Around Glu34: designing a minibinder for a 13E12 repeat family protein

Glu34 is the residue to find first on this target. It is an acid on a helical surface made largely of small and greasy side chains, with the positively charged Arg38 close by. The target is a 13E12 repeat family protein from Mycobacteroides, and the sequence used may be one domain of it. Everything below, structures and outcomes alike, is computed; nothing has been measured.

Target sequence: MSSIEVLEASVDAFCAESVEMTASEAVTVMARLEVVQRRLSSRGTGLIPMVTSQASPVELGGTSYADVLSRRLHISKGAARRASPTPNN

The binder is a 92-residue helical minibinder, and its first two helices make the contacts.

Starting binder: SREEEVSNLMFDYMIDQLNARAARHEFWADKLAPLGNPEFLRVLERLVETLKRDFEALERAVEASNATPEVRRGLEALRRRVEALVREVEAS

Modelled complex:
């Protein structure tokens, strides 16, 4: 079982276990979960150059790296939304 | 250039991730901090401080690069958001 498959299984177990908690337990878990998410985001950022240094957009089936990443990973080009003057929701 | 394109993709991703973190910390500051749990308040302060440091590191990386206007606008909006959150937490 690869490390990413182990991680996925652990997330499934966590979600199943975390449906009933006291407020104190939930605060502790929320804090630790934030640290885990920060670590995962850092790893995800690091994967981008690994992709772009080893394959062209055409080899990945897209017209640009932005095209590949948004289609495959659903990464929002949030610049357009951040540029909206007043997103009232 | 290819290097600039990759950098801007990484900046967009990092800005999105920091916005998501800021939103969660804002929820905690608005809804949970008023409950007055001292351990929670200490944790929130530490998390917001870490968010501020991560934002400042991103800001330095963007300033050292030839980032697009879209990335720069997103960074400025995020700066205002992080600064407001720090003030909110310090006031609580």
């Amino acid at each position: 079982m690869s490390s990413i498959e182990v991680l996925e299984a652990s997330v499934d177990a966590f979600c199943a276990e975390s449906v009933e908690m006291t407020a104190s337990e939930a605060v502790t878990v929320m804090a630790r979960l934030e640290v885990v998410q920060r670590r995962l985001s850092s790893r995800g950022t690091g994967l981008i150059p690994m992709v772009t240094s080893q394959a062209s957009p055409v080899e990945l089936g897209g017209t640009s790296y932005a095209d590949v990443l948004s289609r495959r990973l659903h990464i929002s080009k949030g610049a357009a939304r951040r540029a909206s003057p007043t997103p009232n929701n | 250039s290819r290097e600039e394109e990759v950098s801007n993709l990484m900046f967009d991703y990092m800005i999105d991730q920091l916005n998501a973190r800021a939103a969660r910390h804002e929820f905690w500051a608005d809804k949970l901090a008023p409950l007055g749990n001292p351990e929670f308040l200490r944790v929130l302060e530490r998390l917001v401080e870490t968010l501020k440091r991560d934002f400042e590191a991103l800001e330095r990386a963007v300033e050292a690069s030839n980032a697009t206007p879209e990335v720069r606008r997103g960074l400025e909006a995020l700066r205002r958001r992080v600064e407001a959150l720090v003030r909110e937490v310090e006031a609580s």

In the starting model, the binder's Arg24 forms a salt bridge with Glu34, while His25, Trp28 and Leu47 rest against it. Further along helix 1, Val6, Leu9, Met10 and Tyr13 cover a greasy stretch running from Thr45 to Leu69. On helix 2, Asp54 pairs with Arg38. Each candidate below is compared with the parent sequence, meaning the best design so far.

The first candidate carries three substitutions: glutamate 5 to valine, valine 6 to phenylalanine and glycine 74 to alanine. It brings a predicted loss. In the parent sequence Val6 sits against Pro49 and Thr52, whereas Glu5 and Gly74 have only slight contact with the target. The model finds no reliable placement for the new version. Phenylalanine may be too large for Val6's spot, but the three changes can't be separated.

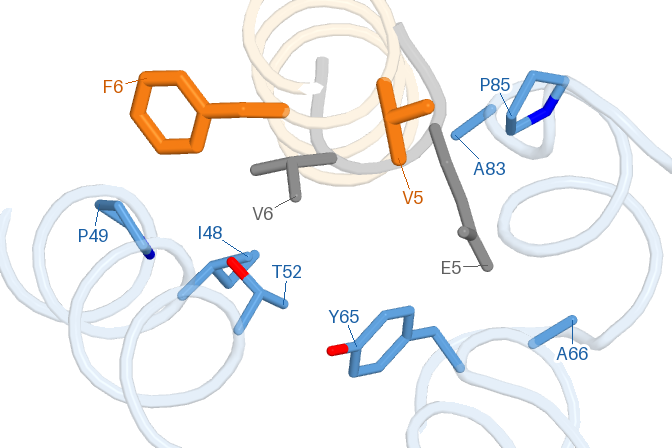
Valine 6 to phenylalanine and glutamate 5 to valine, near Pro49, Thr52 and Tyr65 of the target; old side chains are gray, new ones orange and target residues blue. In every panel, a dashed line is a polar contact in that particular model; a bond that most other predictions lack is treated as absent in the text.

Next come glutamate 5 to valine, arginine 21 to tryptophan and glutamate 39 to arginine. Computed binding goes down by a wide margin. Arg21, in helix 1, lies along the target's Arg38 despite the matching charge; Glu5 and Glu39 are marginal. No dependable pose remains to show what tryptophan does, so the contacts leave the cause open.

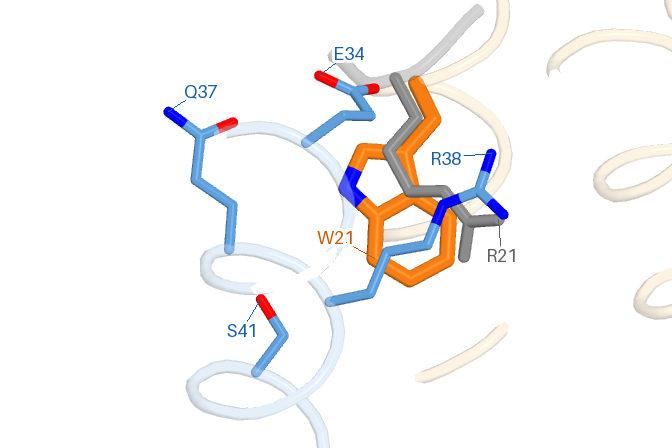
Arginine 21 to tryptophan, with Glu34, Gln37, Arg38 and Ser41 of the target.

A single substitution follows in helix 2: leucine 47 to phenylalanine. Predicted binding is essentially unchanged. Leucine touches Glu34; phenylalanine touches Glu34 and also reaches Ala31 and Val35. Elsewhere, the salt bridge between the binder's Asp12 and the target's Arg82 disappears, which may offset the added greasy contact. The parent sequence stays as it was.

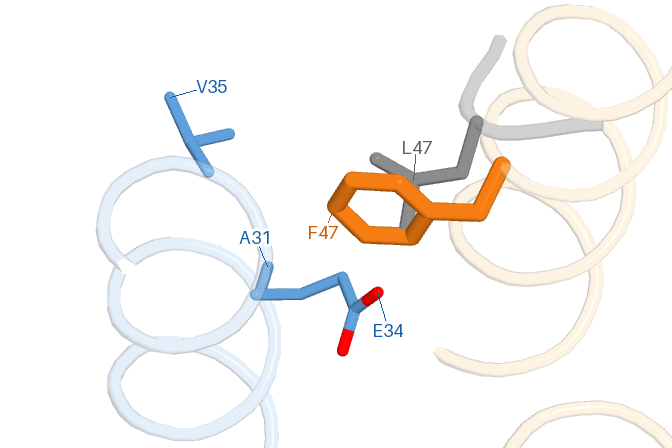
Leucine 47 to phenylalanine, beside Ala31, Glu34 and Val35 of the target.

Another candidate combines aspartate 16 to alanine, glutamine 17 to leucine and aspartate 54 to proline. It is predicted to bind far more weakly. Gln17 had a hydrogen bond to Ser41 and Asp54 a salt bridge with Arg38, while Asp16 only grazed Ser76 and Arg82. None of the replacements can restore that polar pairing, a likely reason for the loss, though the share of each is unknown.

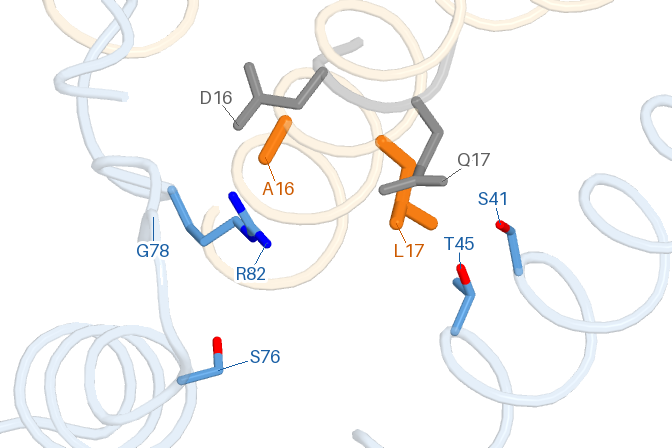
Aspartate 16 to alanine and glutamine 17 to leucine, near Ser41, Thr45, Ser76 and Arg82 of the target.

Glutamate 5 to leucine is tried alone, near the start of helix 1. Predicted affinity holds level. Glutamate had little contact with Tyr65, and leucine now rests against that ring. The extra contact seems to add little overall, and the substitution is not carried forward.

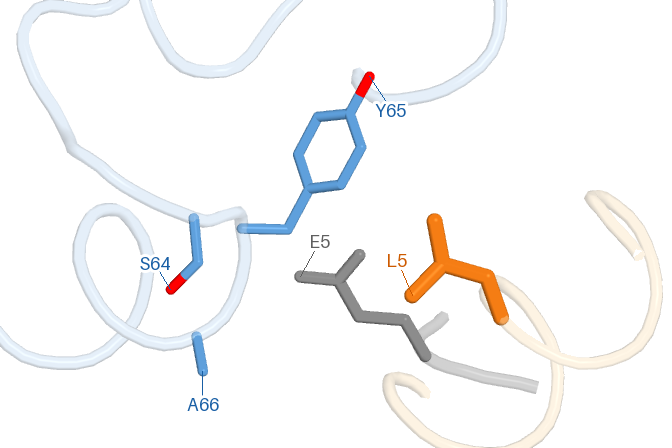
Glutamate 5 to leucine, with Ser64, Tyr65 and Ala66 of the target.

The next set is arginine 2 to phenylalanine, glutamine 17 to alanine and histidine 25 to arginine. The result is a predicted loss. Arg2 had hydrogen bonds to Tyr65 and to the backbone of Thr52, Gln17 had one to Ser41, and His25 lay against Glu34. Phenylalanine and alanine have no side-chain polar group to replace those bonds, which may contribute, but the model settles on no clear pose and the three effects stay tangled.

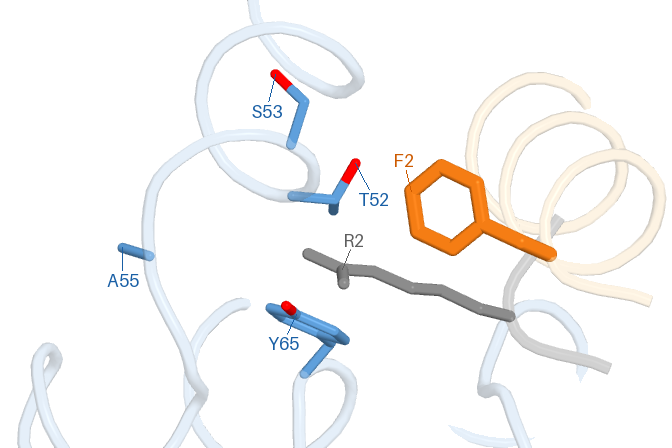
Arginine 2 to phenylalanine, near Thr52, Ser53, Ala55 and Tyr65 of the target.

Methionine 14 to glutamine changes one residue in the middle of helix 1. Computed binding goes up, and glutamine 14 joins the parent sequence. Both side chains sit against Thr45, so the contact itself hardly changes. Glutamine's polarity may suit threonine's hydroxyl better. Leu9 also gains contact with Ala83, and Glu39 with Val27.

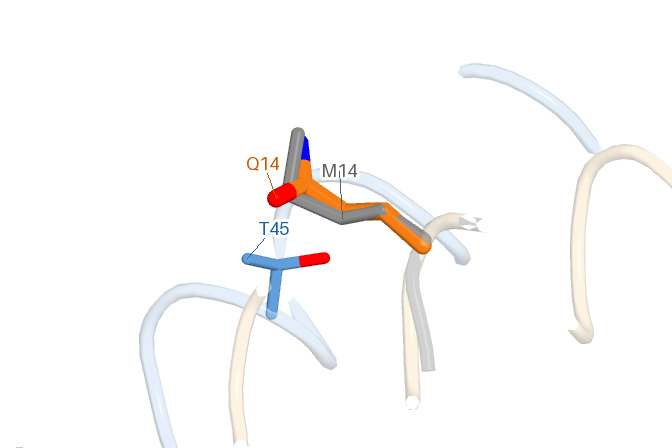
Methionine 14 to glutamine, facing Thr45 of the target.

On this new parent sequence, one candidate joins arginine 2 to tryptophan, aspartate 16 to asparagine and arginine 24 to lysine. Predicted binding is reduced. Tryptophan covers Thr52 and Tyr65 but gives up arginine's hydrogen bond to the Thr52 backbone. Asparagine swaps a hydrogen bond to Ser76 for contact with Ile75. Lysine keeps the salt bridge with Glu34 yet loses the hydrogen bond to Gln37. The whole pose shifts, and lost polar contacts are a plausible but unproven cause.

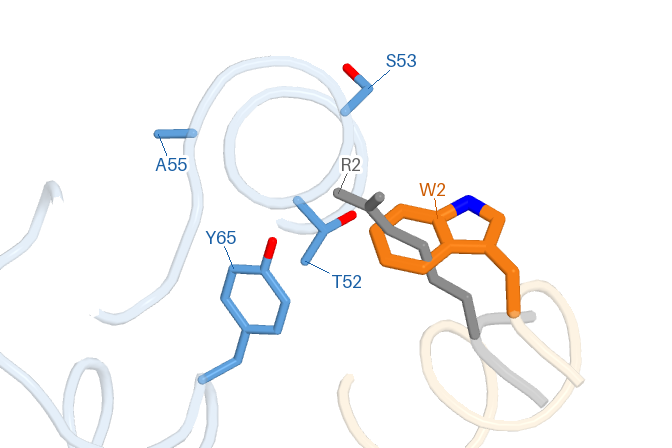
Arginine 2 to tryptophan, near Thr52, Ser53, Ala55 and Tyr65 of the target.

Lysine 31 to asparagine alters a helix 1 position with no steady target contact before or after. Predicted affinity stays about the same, as expected for a residue outside the interface. A few contacts made by Leu9 and Asp12 near Ala79 and Ala83 drop out, without visible cost. Lysine stays.

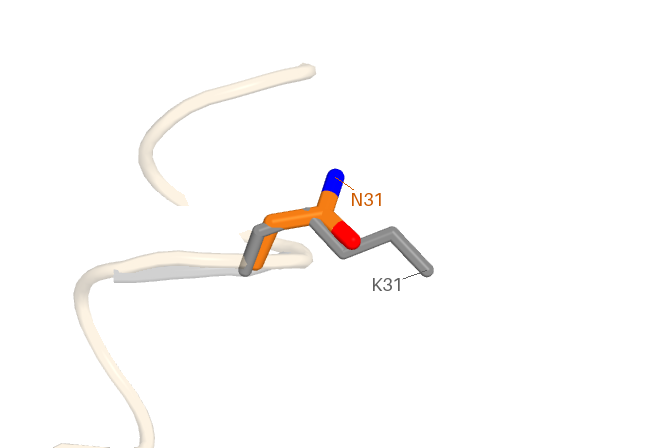
Lysine 31 to asparagine, a position with no target residue close enough to be drawn.

Glutamate 5 to aspartate, aspartate 16 to glutamate and arginine 24 to glycine arrive together. This produces a large predicted loss. Glycine has no side chain with which to hold Glu34 or Gln37. The binder's Arg21 and His25 take up new bonds to Glu34, but Trp28 loses its contact there. Aspartate 5 no longer reaches Tyr65, and glutamate 16 trades Ser76 for Ile75. Losing Arg24's charge is a reasonable suspect, not an isolated one.

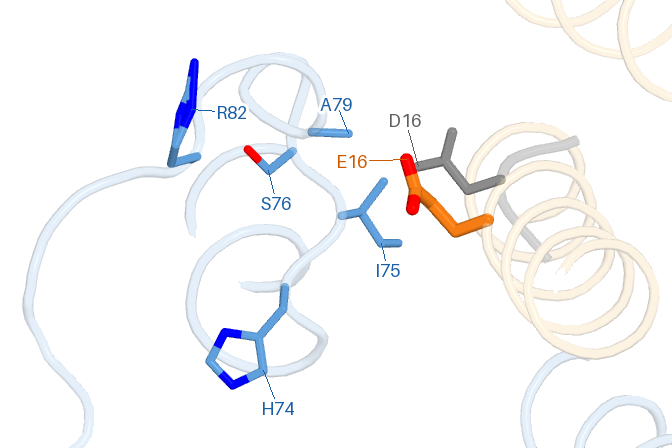
Aspartate 16 to glutamate, with His74, Ile75, Ser76 and Ala79 of the target.

Arginine 24 to phenylalanine tests that position by itself. The candidate is predicted to bind much more weakly. The salt bridge with Glu34 and the hydrogen bond to Gln37 both vanish, and phenylalanine finds no steady contact of its own. Arg21 again turns to Glu34, apparently without making up the difference. An uncharged ring can't answer the acid as arginine does.

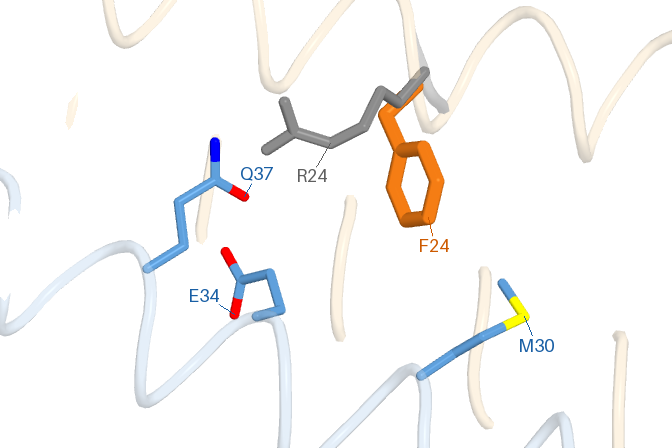
Arginine 24 to phenylalanine, near Met30, Glu34 and Gln37 of the target.

Leucine 9 to arginine puts a charge into the greasy part of helix 1. Computed binding falls sharply. Leucine touches Tyr65, Ala66, Leu69 and Ala83; arginine keeps only Leu69. A charged side chain is probably poorly suited to such largely nonpolar surroundings.

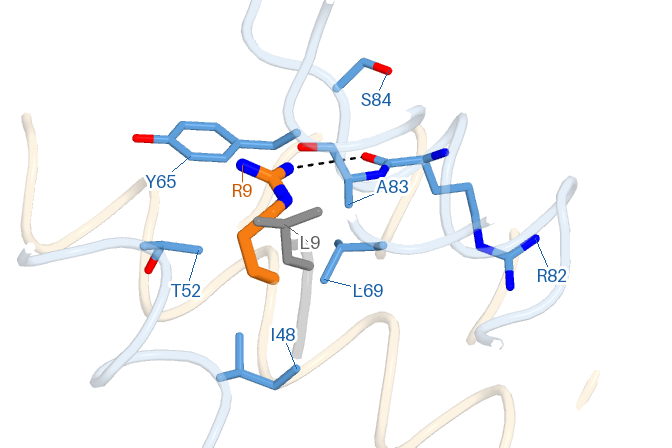
Leucine 9 to arginine, with Thr52, Tyr65, Leu69 and Ala83 of the target.

Histidine 25 to tyrosine returns to Glu34's neighbourhood. Here there is a predicted gain, and tyrosine 25 is carried forward. Histidine only rested against Glu34, while tyrosine does so and adds a hydrogen bond. Pairing an aromatic ring with a hydroxyl seems to suit this spot.

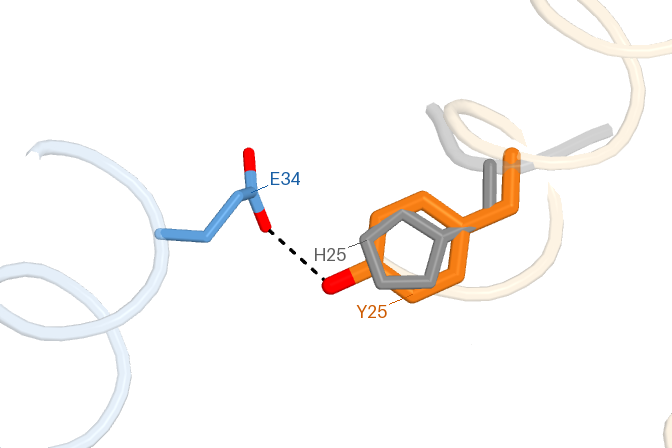
Histidine 25 to tyrosine, beside Glu34 of the target.

Three substitutions come next: arginine 2 to methionine, alanine 20 to arginine and valine 43 to methionine. Predicted binding is improved, and all three enter the parent sequence. Methionine 2 gives up a hydrogen bond to the Thr52 backbone but still covers Thr52. Arginine 20, where alanine had no steady contact, bonds to the backbone of His74. Methionine 43 adds Met30 to Val27 and Ala31. Added reach may explain the gain, but this result can't divide the credit.

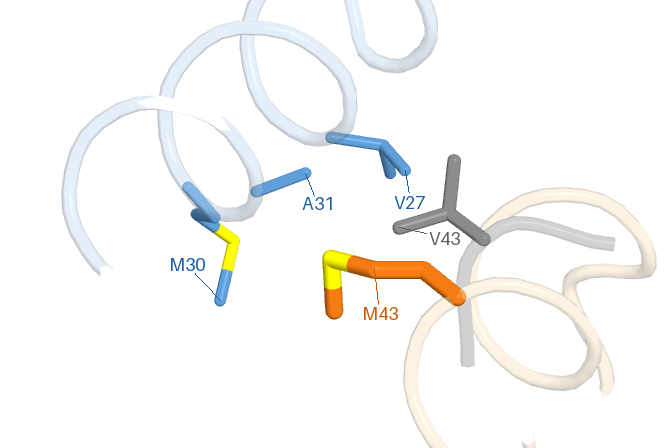
Valine 43 to methionine, with Val27, Met30 and Ala31 of the target.

Arginine 21 to histidine now changes that position alone. Predicted affinity is far lower. Histidine gains a hydrogen bond to Glu34 but loses arginine's contact along Arg38. Histidine is shorter and usually carries less charge, which may matter, yet the contacts don't fully account for so large a drop.

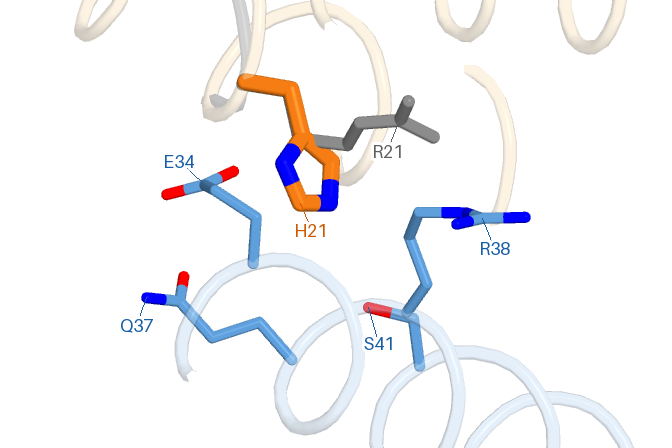
Arginine 21 to histidine, near Glu34, Gln37, Arg38 and Ser41 of the target.

Leucine 47 to lysine revisits helix 2. Binding is predicted to be about equal. Lysine still touches Glu34, and adds contact with Ala31 along with a hydrogen bond to its backbone. Like phenylalanine earlier, it offers more contact without a clear benefit, so leucine remains.

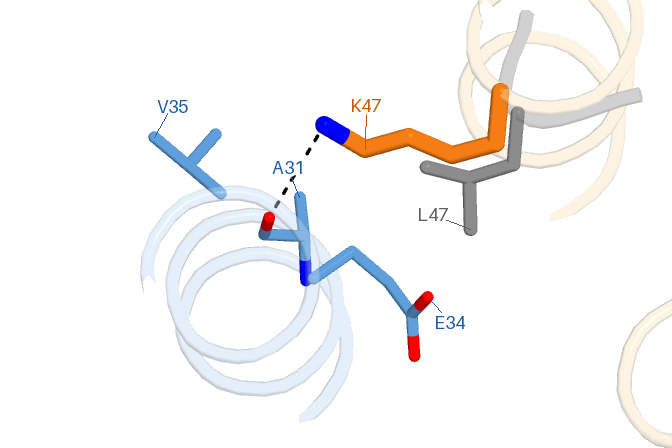
Leucine 47 to lysine, beside Ala31, Glu34 and Val35 of the target.

Methionine 10 to phenylalanine swaps one greasy side chain for another. The outcome is a large predicted loss. Phenylalanine touches the same three residues, Thr45, Ile48 and Pro49, but Val6 loses its hold on Pro49. The stiffer ring may fit less well than flexible methionine; the contact list alone doesn't settle it.

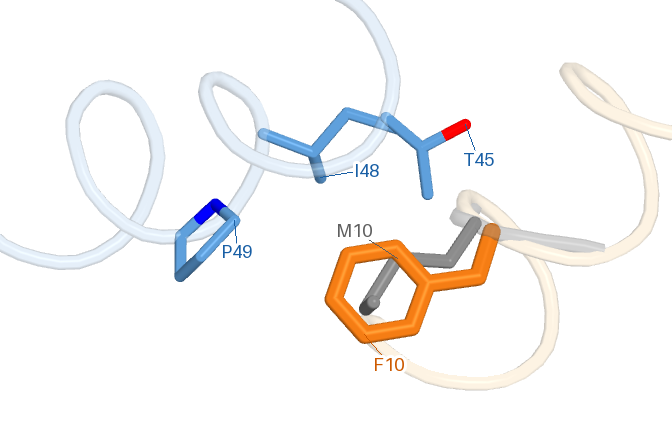
Methionine 10 to phenylalanine, with Thr45, Ile48 and Pro49 of the target.

Arginine 20 to aspartate reverses the charge at a recently changed position. It is predicted to bind more weakly. The hydrogen bond to the His74 backbone goes, aspartate finds no steady contact, and Tyr13 loses Leu73. The shorter, oppositely charged side chain is apparently no substitute for arginine.

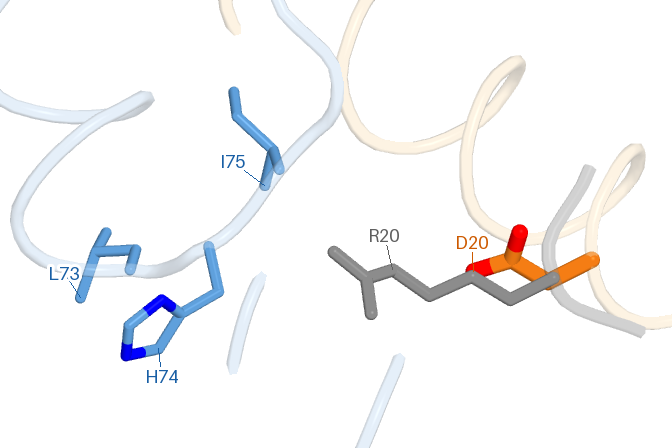
Arginine 20 to aspartate, near Leu73, His74 and Ile75 of the target.

The overall best is therefore the design carrying methionine 2, glutamine 14, arginine 20, tyrosine 25 and methionine 43. It is predicted to bind far more tightly than the starting binder, and its interface is modelled with confidence.

Best design: SMEEEVSNLMFDYQIDQLNRRAARYEFWADKLAPLGNPEFLRMLERLVETLKRDFEALERAVEASNATPEVRRGLEALRRRVEALVREVEAS

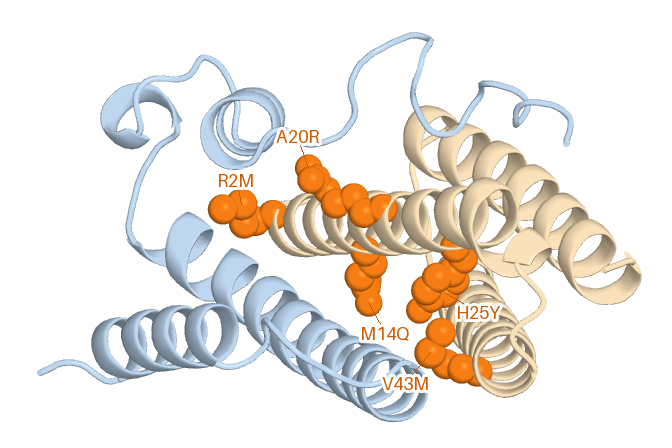
The whole final complex, with the target in pale blue, the binder in pale orange and the side chains that differ from the start as orange spheres.

What does this target want from a binder? The predictions favor answering Glu34 with an arginine at position 24 and a tyrosine at 25. Arginine at 21, alongside Arg38, is also worth keeping, despite the like charges. Leucine at 9 and methionine at 10 suit the greasy stretch from Thr45 to Leu69; a charge at 9 or a phenylalanine at 10 is best avoided. Glutamine fits opposite Thr45 at position 14, and arginine at 20 is favored over aspartate for reaching the His74 backbone.

Other advice is less certain. Methionines at 2 and 43 came in together with arginine 20, so their own worth is unproven. Changes to Val6, Asp16, Gln17 and Asp54 appeared only in losing combinations, which makes keeping those residues prudent rather than proven. Positions 5, 31 and 47 each tolerated single substitutions with little predicted effect, so they offer freedom but no clear gain. The broader lesson is to match charge and polarity around Glu34, keep the neighbouring stretch greasy, and not to assume that more contacts mean tighter predicted binding.